# Fitting a minibinder to the strands of an IPT/TIG domain

A beta-sheet surface poses an awkward chemical problem. Its hydrophobic side chains lie among polar ones, so a partner has to bury the former without stranding the latter away from water. Here the target was an IPT/TIG domain-containing protein from Gemmatimonadota, and the site mixed leucine, isoleucine and phenylalanine with threonine, glutamine and arginine. None of these binders was made or assayed, and every structure and binding effect is a prediction.

Target sequence: MRRLALCAVLLAGCGGGPTPPPSTPGDLLVTYSPGNFEAGALLLTITGGKVDNVSAVGAQQVTFTGTVPGTIRVLVIGAIVSGDLIRIRVPDLSLSADYQVRIDQVADKNTFSLIDPAGYATAVHR

Starting minibinder, 86 residues: DEKVPMLVAIVNDDGNPKIQKSEIPKNGTVDLKITDDDGNIFRLRVTFDDDKGTLTVEVKADAKTNTTIVVASTKSPIVRVKIKAQ

Modelled complex:
């Protein structure tokens, strides 16, 4: 049972054919679409793969967890506007489609009251 | 005696960080108890100096996990306090 499951799992990690090409590290761009109110803070979750770094595109302050593979929490603080929000450094750009970014919480720019995150969105781009 | 909106977030390596709204009096101190989704407890004393526009944060934590505490107000730079696991 465990021996067969191990072989199947490892084969899913191969790209098919001979030795996989070297990985191509780089940045994924995360874009942000606001809802009805300006945000002063966002709490995000990145899933799908290893993350080597997270940085703001603009002047916002970013804090993230960097030690939990496959699930990374990101806090963005500042004047958060429509457009390019953060860059995610990943070890292999060819796996970019595996990454997702979810908005967990939105805090109002002026009061930090929590806003219903429905209507707020992020999208990941190569 | 005017109060300023304040945000506290607990960001740790294996917990679920969350944003908590609070308030702090100008030139005052507030004591906060924050519990994360894993049950770790963080006790903060936050002082706002309105003349300098700065926050000062003192943390006592029961957690055994590497943690970054972020405190922000609408009138000051953010403060990050890193707590190394025991």
């Amino acid at each position: 049972m465990r021996r067969l499951a191990l072989c199947a799992v490892l084969l899913a990690g191969c790209g098919g054919g001979p030795t996989p090409p070297p990985s191509t590290p780089g940045d994924l761009l995360v874009t942000y679409s606001p809802g009805n109110f300006e945000a002063g803070a966002l709490l995000l979750t990145i899933t799908g793969g290893k993350v080597d770094n997270v940085s703001a595109v603009g002047a916002q302050q970013v804090t993230f967890t960097g030690t939990v593979p496959g699930t990374i929490r990101v806090l963005v603080i500042g004047a958060i506007v429509s457009g390019d929000l953060i860059r995610i450094r990943v070890p292999d750009l060819s796996l970019s489609a595996d990454y997702q970014v979810r908005i967990d919480q939105v805090a109002d720019k002026n009061t930090f009251s929590l806003i219903d995150p429905a209507g707020y969105a992020t999208a990941v781009h190569r | 005696d005017e109060k300023v909106p304040m945000l506290v977030a607990i960001v740790n390596d294996d917990g679920n960080p969350k944003i908590q709204k609070s308030e702090i009096p100008k030139n005052g101190t507030v004591d906060l108890k924050i519990t994360d989704d894993d049950g770790n407890i963080f006790r903060l004393r936050v002082t706002f100096d309105d003349d300098k526009g700065t926050l000062t944060v003192e943390v006592k934590a029961d957690a055994k996990t590497n943690t970054t505490i972020v405190v922000a107000s609408t009138k000051s730079p953010i403060v990050r306090v890193k707590i190394k696991a025991q």

In the starting model, binder strands 1, 2 and 6 covered the target's L43, L75 and I77 and reached the loop bearing its F112. From strand 7, binder R80 hydrogen-bonded to the target's Q61, V62 and T63.

## Round 1: K21Q and D31T

Swapping K21Q and D31T together was predicted to improve binding. In strand 2, binder K21 had rested against the target's F112 and S113. Glutamine stayed against F112 and added a hydrogen bond to the target's T111 backbone, a natural partner for an amide. Binder position 31, in strand 3, made no lasting contact with either side chain. The new bond was thus the likelier explanation, although the swaps were not separated. Both were carried forward.

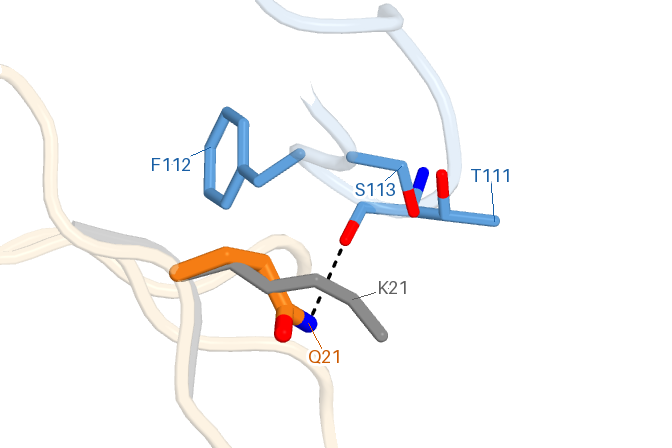
K21Q beside the target's T111, F112 and S113, with the old side chain gray, the new one orange and target residues blue. Each close-up shows one of several predicted models, with close polar atoms joined by dashes; some don't hold up in repeat predictions, and the text doesn't count them.

## Round 2: P17A

With P17A, the design was predicted to bind more tightly. This strand 2 proline had leaned on the target's R73, whereas alanine reached both R73 and L43. Binder I19 also gained L43, though it lost the target's A107, and binder V11 lost L75. Proline constrains the backbone and lacks an amide hydrogen, so removing it may have let the strand settle more comfortably. A17 was kept.

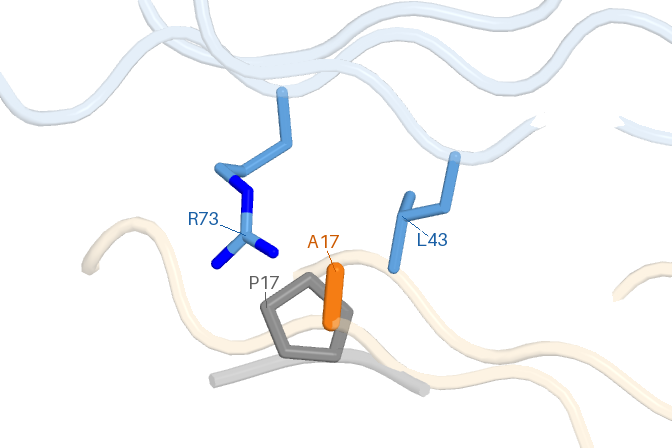
P17A with the target's L43 and R73.

## Round 3: A17R and S73T

The pair A17R and S73T was predicted to bind far worse. No reliable bound arrangement emerged, so there were no new contacts to read. Arginine in place of binder A17 would bring a long, positive side chain against the target's L43 and its own positive R73, making crowding and repulsion plausible. Binder S73, in strand 6, had only grazed the target's F112. Neither swap was kept.

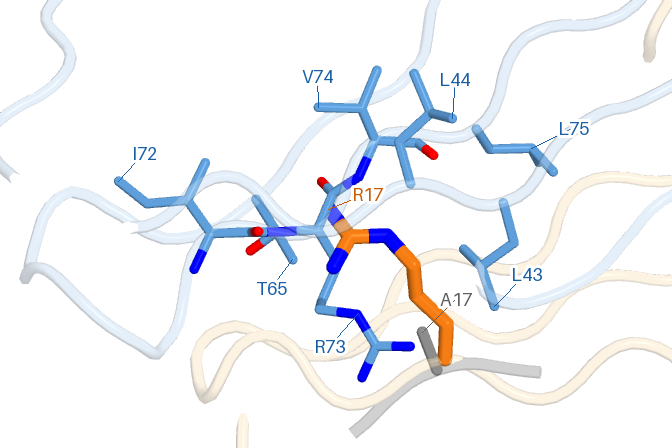
A17R, laid onto the earlier design's pose, among target residues including L43, T65, R73 and L75.

## Round 4: R80K

R80K was predicted to be harmless, with no real gain. Like the arginine before it, lysine in binder strand 7 hydrogen-bonded to the target's T63 and the backbone of V62. An amine could apparently stand in for the guanidinium group. The best design so far retained R80.

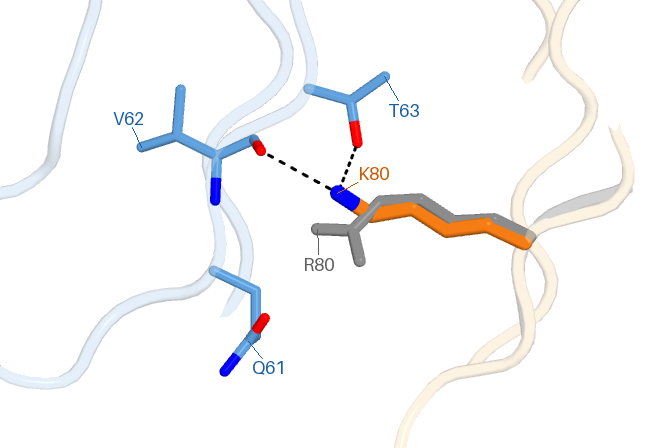
R80K with the target's Q61, V62 and T63.

## Round 5: S73F

Predicted binding was about the same after S73F. Despite its ring, the binder's new phenylalanine only brushed the target's F112, as serine had. Elsewhere, binder T74 gained the target's N110, while binder I78 lost I77 and binder R80 lost its bond to V62. The extra hydrophobic surface seemed to find little to cover, and the swap was dropped.

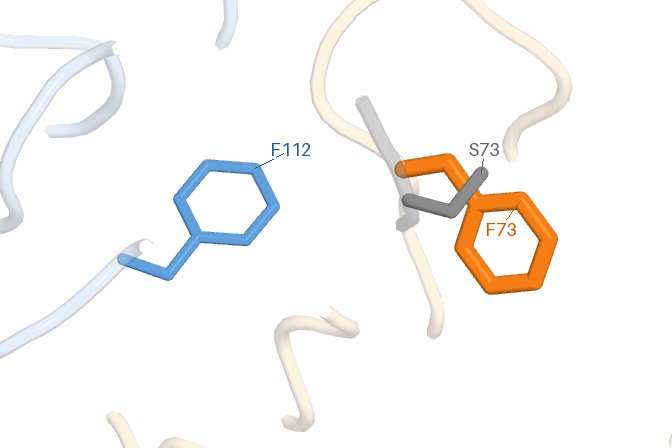
S73F near the target's F112.

## Round 6: I19Y

I19Y was computed to be roughly neutral. In strand 2, binder I19 had nestled among the target's L43, L75, Q105 and L114, with a backbone hydrogen bond to Q105. Tyrosine kept only L114 and bonded to the target's F112 backbone instead. Binder L7 gained the target's I77, while binder A17 lost R73 and binder T68 lost T63. Gains may have offset losses, and I19 stayed.

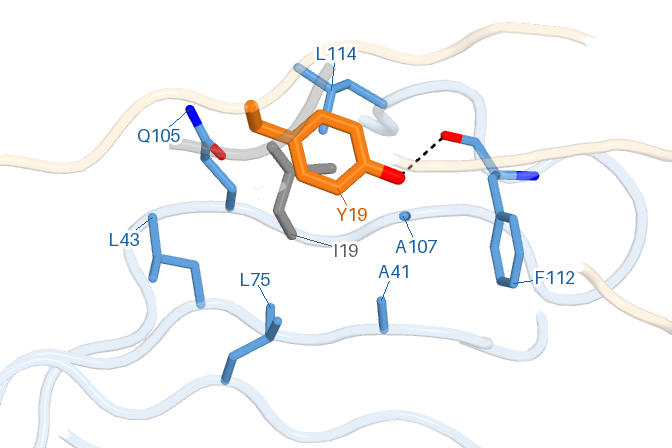
I19Y among target residues including L43, L75, Q105, F112 and L114.

## Round 7: M6F and Q21Y

Together, M6F and Q21Y were expected to reduce affinity sharply. Binder position 6, in strand 1, remained at the margin of the target's F112. Tyrosine at binder position 21 still lay against the target's F112 and S113, but the hydrogen bond to the T111 backbone was gone. That loss may have mattered, though it hardly explained so large a drop, and M6F could have contributed. Both were discarded.

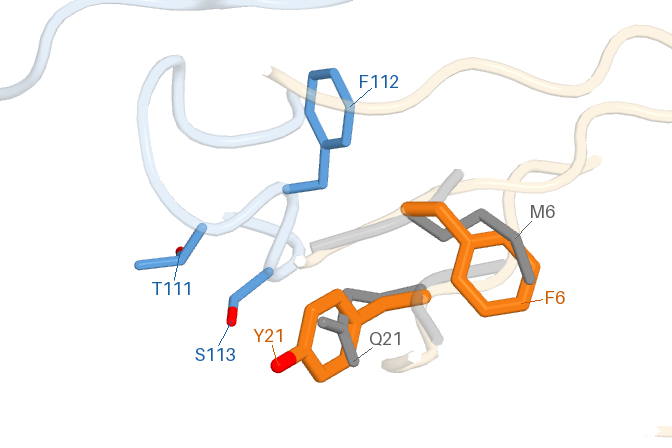
Q21Y and M6F with the target's T111, F112 and S113.

## Round 8: L7F and V70S

The combination of L7F and V70S was computed to be strongly unfavorable. In binder strand 1, phenylalanine extended the leucine's contact with the target's F112 to A41 and I77. In strand 6, however, binder V70 had covered the target's T63 and L75, which serine scarcely reached. Binder I19 also lost L43 and binder A72 lost I77, although R80 gained the target's Q61.

A small hydroxyl-bearing side chain is a poor cover for leucine, and the larger ring may also have displaced its neighbors. The two effects could not be separated, and neither swap survived.

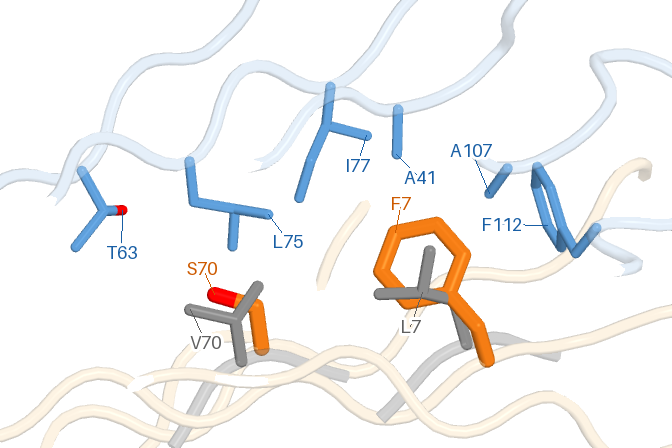
L7F and V70S with the target's A41, T63, L75, I77, A107 and F112.

## Round 9: Q21R and S73T

Q21R with S73T was predicted to bind about as well as the best design so far. The binder's arginine reproduced glutamine's hydrogen bond to the target's T111 backbone and its contacts with F112 and S113, consistent with that bond being useful. Binder T73 merely skimmed F112. Its tolerance here pointed to A17R as the likelier cause of the round 3 result. The pair was not adopted.

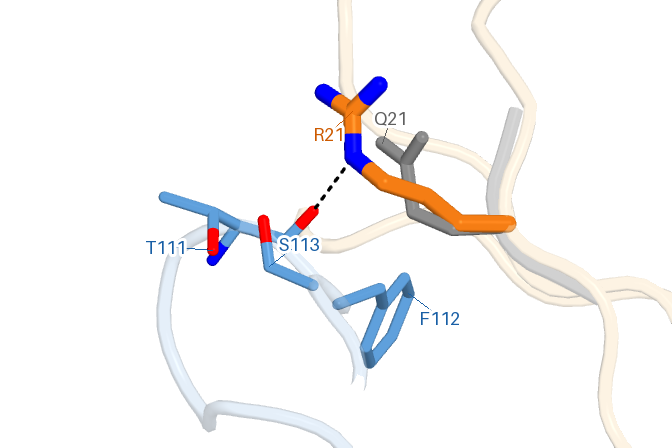
Q21R with the target's T111, F112 and S113.

## Round 10: R80N

R80N left predicted affinity essentially unchanged. The shorter asparagine gave up the bonds to the target's V62 and T63 and formed one with Q61, while binder V70 gained the target's I77. Positive charge therefore seemed dispensable at this position when another polar group found a partner. R80 remained.

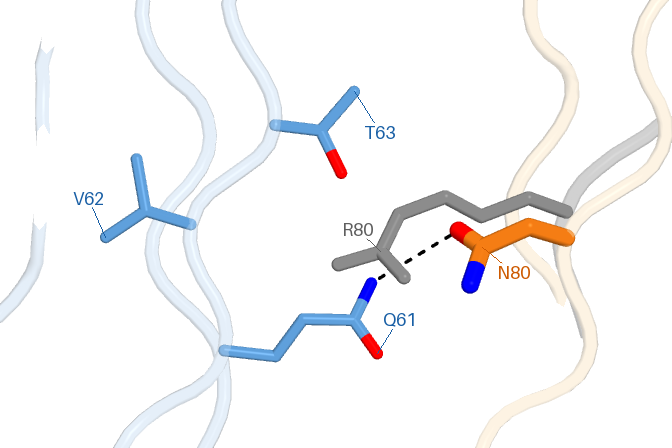
R80N beside the target's Q61, V62 and T63.

## Round 11: D14H and S73W

D14H and S73W were jointly predicted to be harmless but no help. Binder D14, in a loop, had only glancing contact with the target's T71, and histidine had no consistent partner. Even tryptophan at binder position 73 stayed on the fringe of the target's F112. Both positions appeared too peripheral to matter much, and the swaps were set aside.

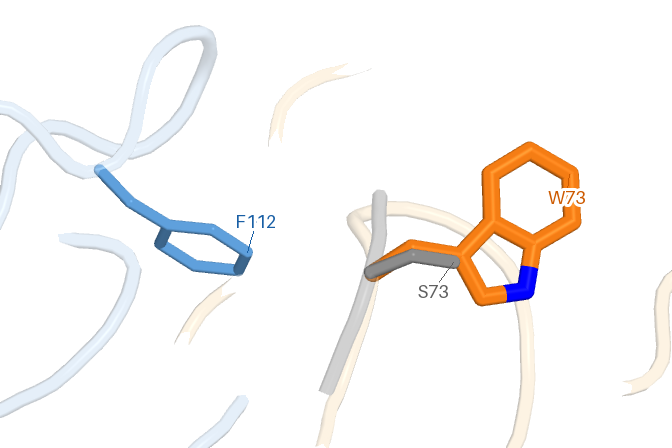
S73W near the target's F112.

## Round 12: S73D

S73D, too, was computed to be neutral. Aspartate engaged the target's F112 no more than serine had. This binder position had now accepted aromatic, polar and acidic side chains, as would be expected if it faced mostly away from the target. Serine was retained.

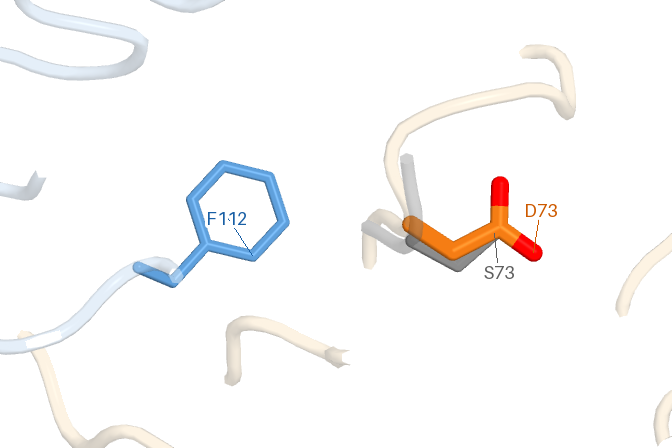
S73D and the target's F112.

## Round 13: R80F

With R80F, the design was predicted to bind much more weakly. Phenylalanine lay against the target's T63 but could not replace the side-chain hydrogen bonds. Binder T68 and V70 both lost T63, and binder A72 lost I77, while I19 gained the target's A41. Arginine, lysine and asparagine had each bonded to this polar stretch, so the ring probably left polar groups unsatisfied and disturbed neighboring strand 6. The swap was rejected.

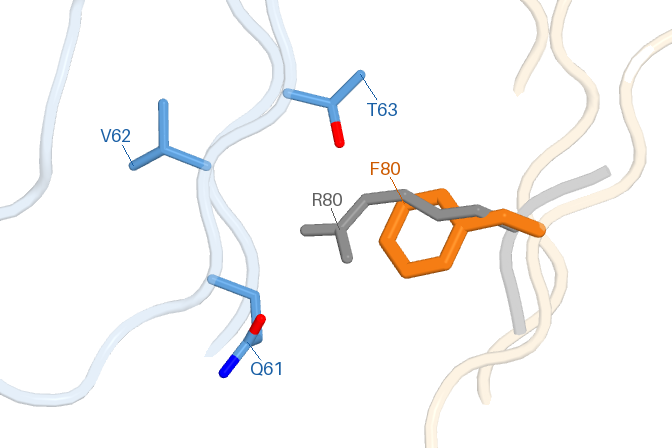
R80F with the target's Q61, V62 and T63.

## Round 14: D14N

D14N made no appreciable difference to predicted binding. Asparagine, like aspartate, was only loosely associated with the target's T71, suggesting that the charge on this binder loop residue contributed little. D14 stayed in place.

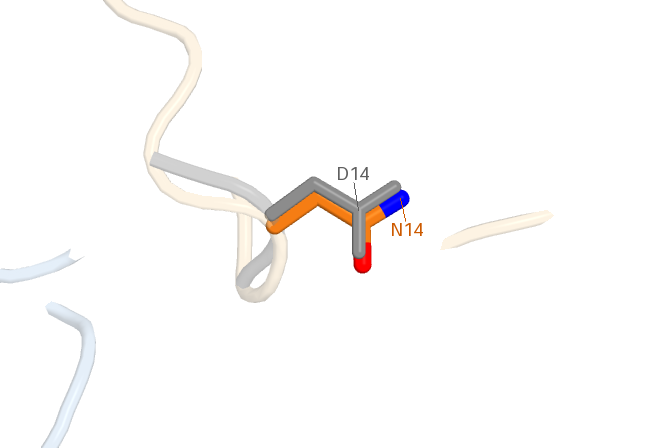
D14N, with no target residue close enough to be drawn.

## Round 15: P5G and V11D

P5G combined with V11D was predicted to be very harmful. Both lay in binder strand 1. P5 had sat against the target's T111, which glycine hardly reached. V11 by now rested on the target's T65, and aspartate hydrogen-bonded to T65 and also contacted R73. Binder T68 shifted from the target's T63 to T65, and binder I78 gained a backbone bond to Q61.

New hydrogen bonds were evidently not enough. Stripping water from a carboxylate is costly, and glycine loosens a backbone, so either swap could have been responsible. Neither was kept.

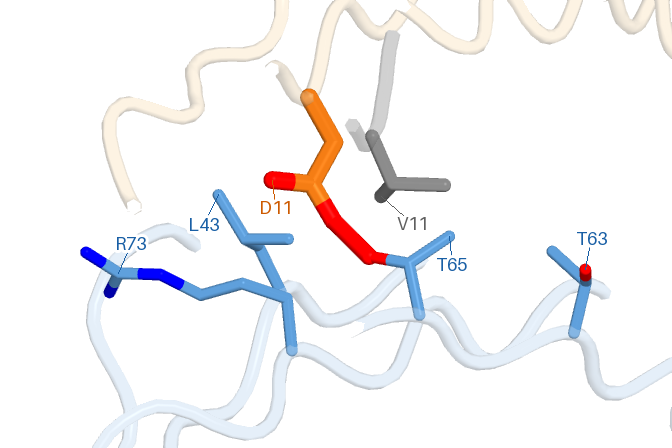
V11D with the target's L43, T63, T65 and R73.

## Round 16: V11L and N12D

V11L and N12D together were expected to enhance affinity. Where binder V11 had met only the target's T65, the longer leucine also reached R73 and L75, plausibly covering more nonpolar surface without burying a charge. Next along strand 1, binder N12 had just grazed T65, whereas D12 hydrogen-bonded to it through the backbone. That bond suggested a closer-seated strand more than a need for aspartate's charge. Neither swap could be credited alone, and both were carried forward.

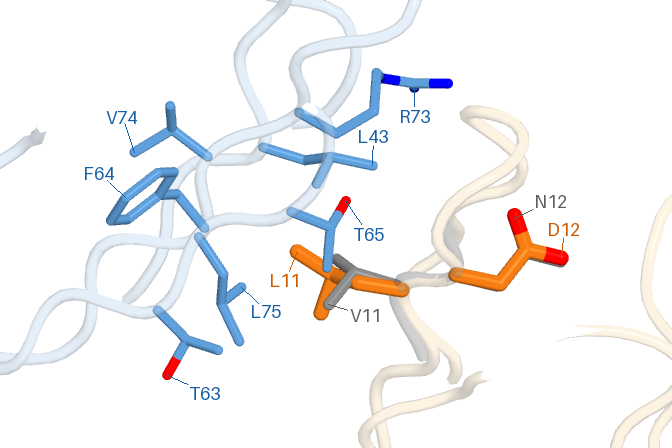
V11L and N12D with target residues including L43, T65, R73 and L75.

## Round 17: D14Y and I19V

The pair D14Y and I19V was predicted to bind about equally well. Tyrosine in the binder loop stayed marginal to the target's T71. Valine kept only faint contact with the target's L43, Q105 and L114, losing L75 and the backbone bond to Q105. Binder L11 lost R73 and L75, and binder A17 lost R73, while L7 gained the target's A107. The contacts did not explain why these losses cost so little. Neither swap was adopted.

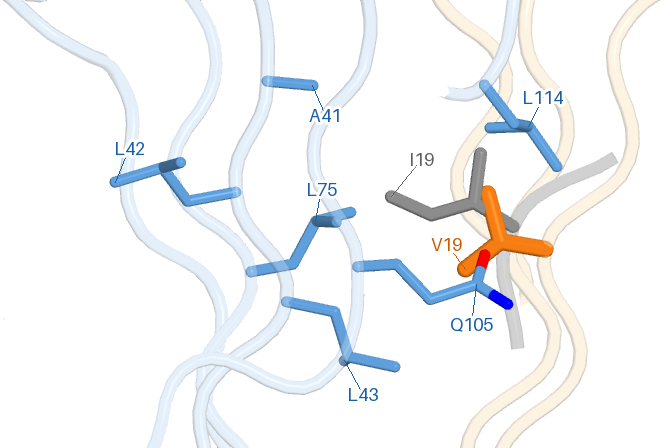
I19V among target residues including L43, L75, Q105 and L114.

## The final design

The best design overall came from round 16 and carried V11L, N12D, P17A, K21Q and D31T. It was predicted to bind far better than the starting design, and its interface was modelled with confidence.

Final sequence: DEKVPMLVAILDDDGNAKIQQSEIPKNGTVTLKITDDDGNIFRLRVTFDDDKGTLTVEVKADAKTNTTIVVASTKSPIVRVKIKAQ

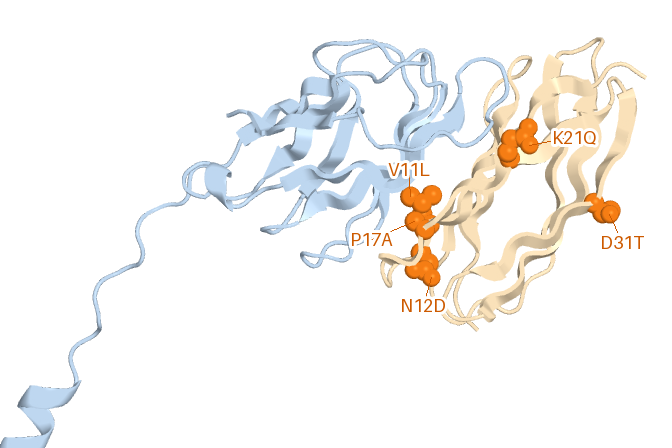
The final complex, with the target pale blue, the binder pale orange and the side chains that differ from the start shown as orange spheres.

## What this target wants

The predictions favored a nonpolar center, with binder A9, L11, I19 and V70 covering the target's L75, and a small alanine at position 17 against L43 and R73. Binder L7, A72 and T74 met the target's F112, with P5 on T111 and I78 on I77. Position 19 was more forgiving than its many contacts implied, accepting tyrosine or, alongside D14Y, valine.

Around that center, the models favored hydrogen bonds. Glutamine or arginine at binder position 21 reached the target's T111 backbone, and arginine, lysine or asparagine at position 80 served the stretch from Q61 to T63. The backbones of binder D12, G15 and I19 bonded to the target's T65, R73 and Q105, respectively. Binder positions 14 and 73 offered little to gain.

The clearest thing to avoid was phenylalanine at binder position 80. The predictions also argued against arginine at 17 and, less individually, against the pairs M6F with Q21Y, L7F with V70S, and P5G with V11D. Overall, they favored modestly sized aliphatic side chains over the target's leucines and polar partners along its exposed backbone.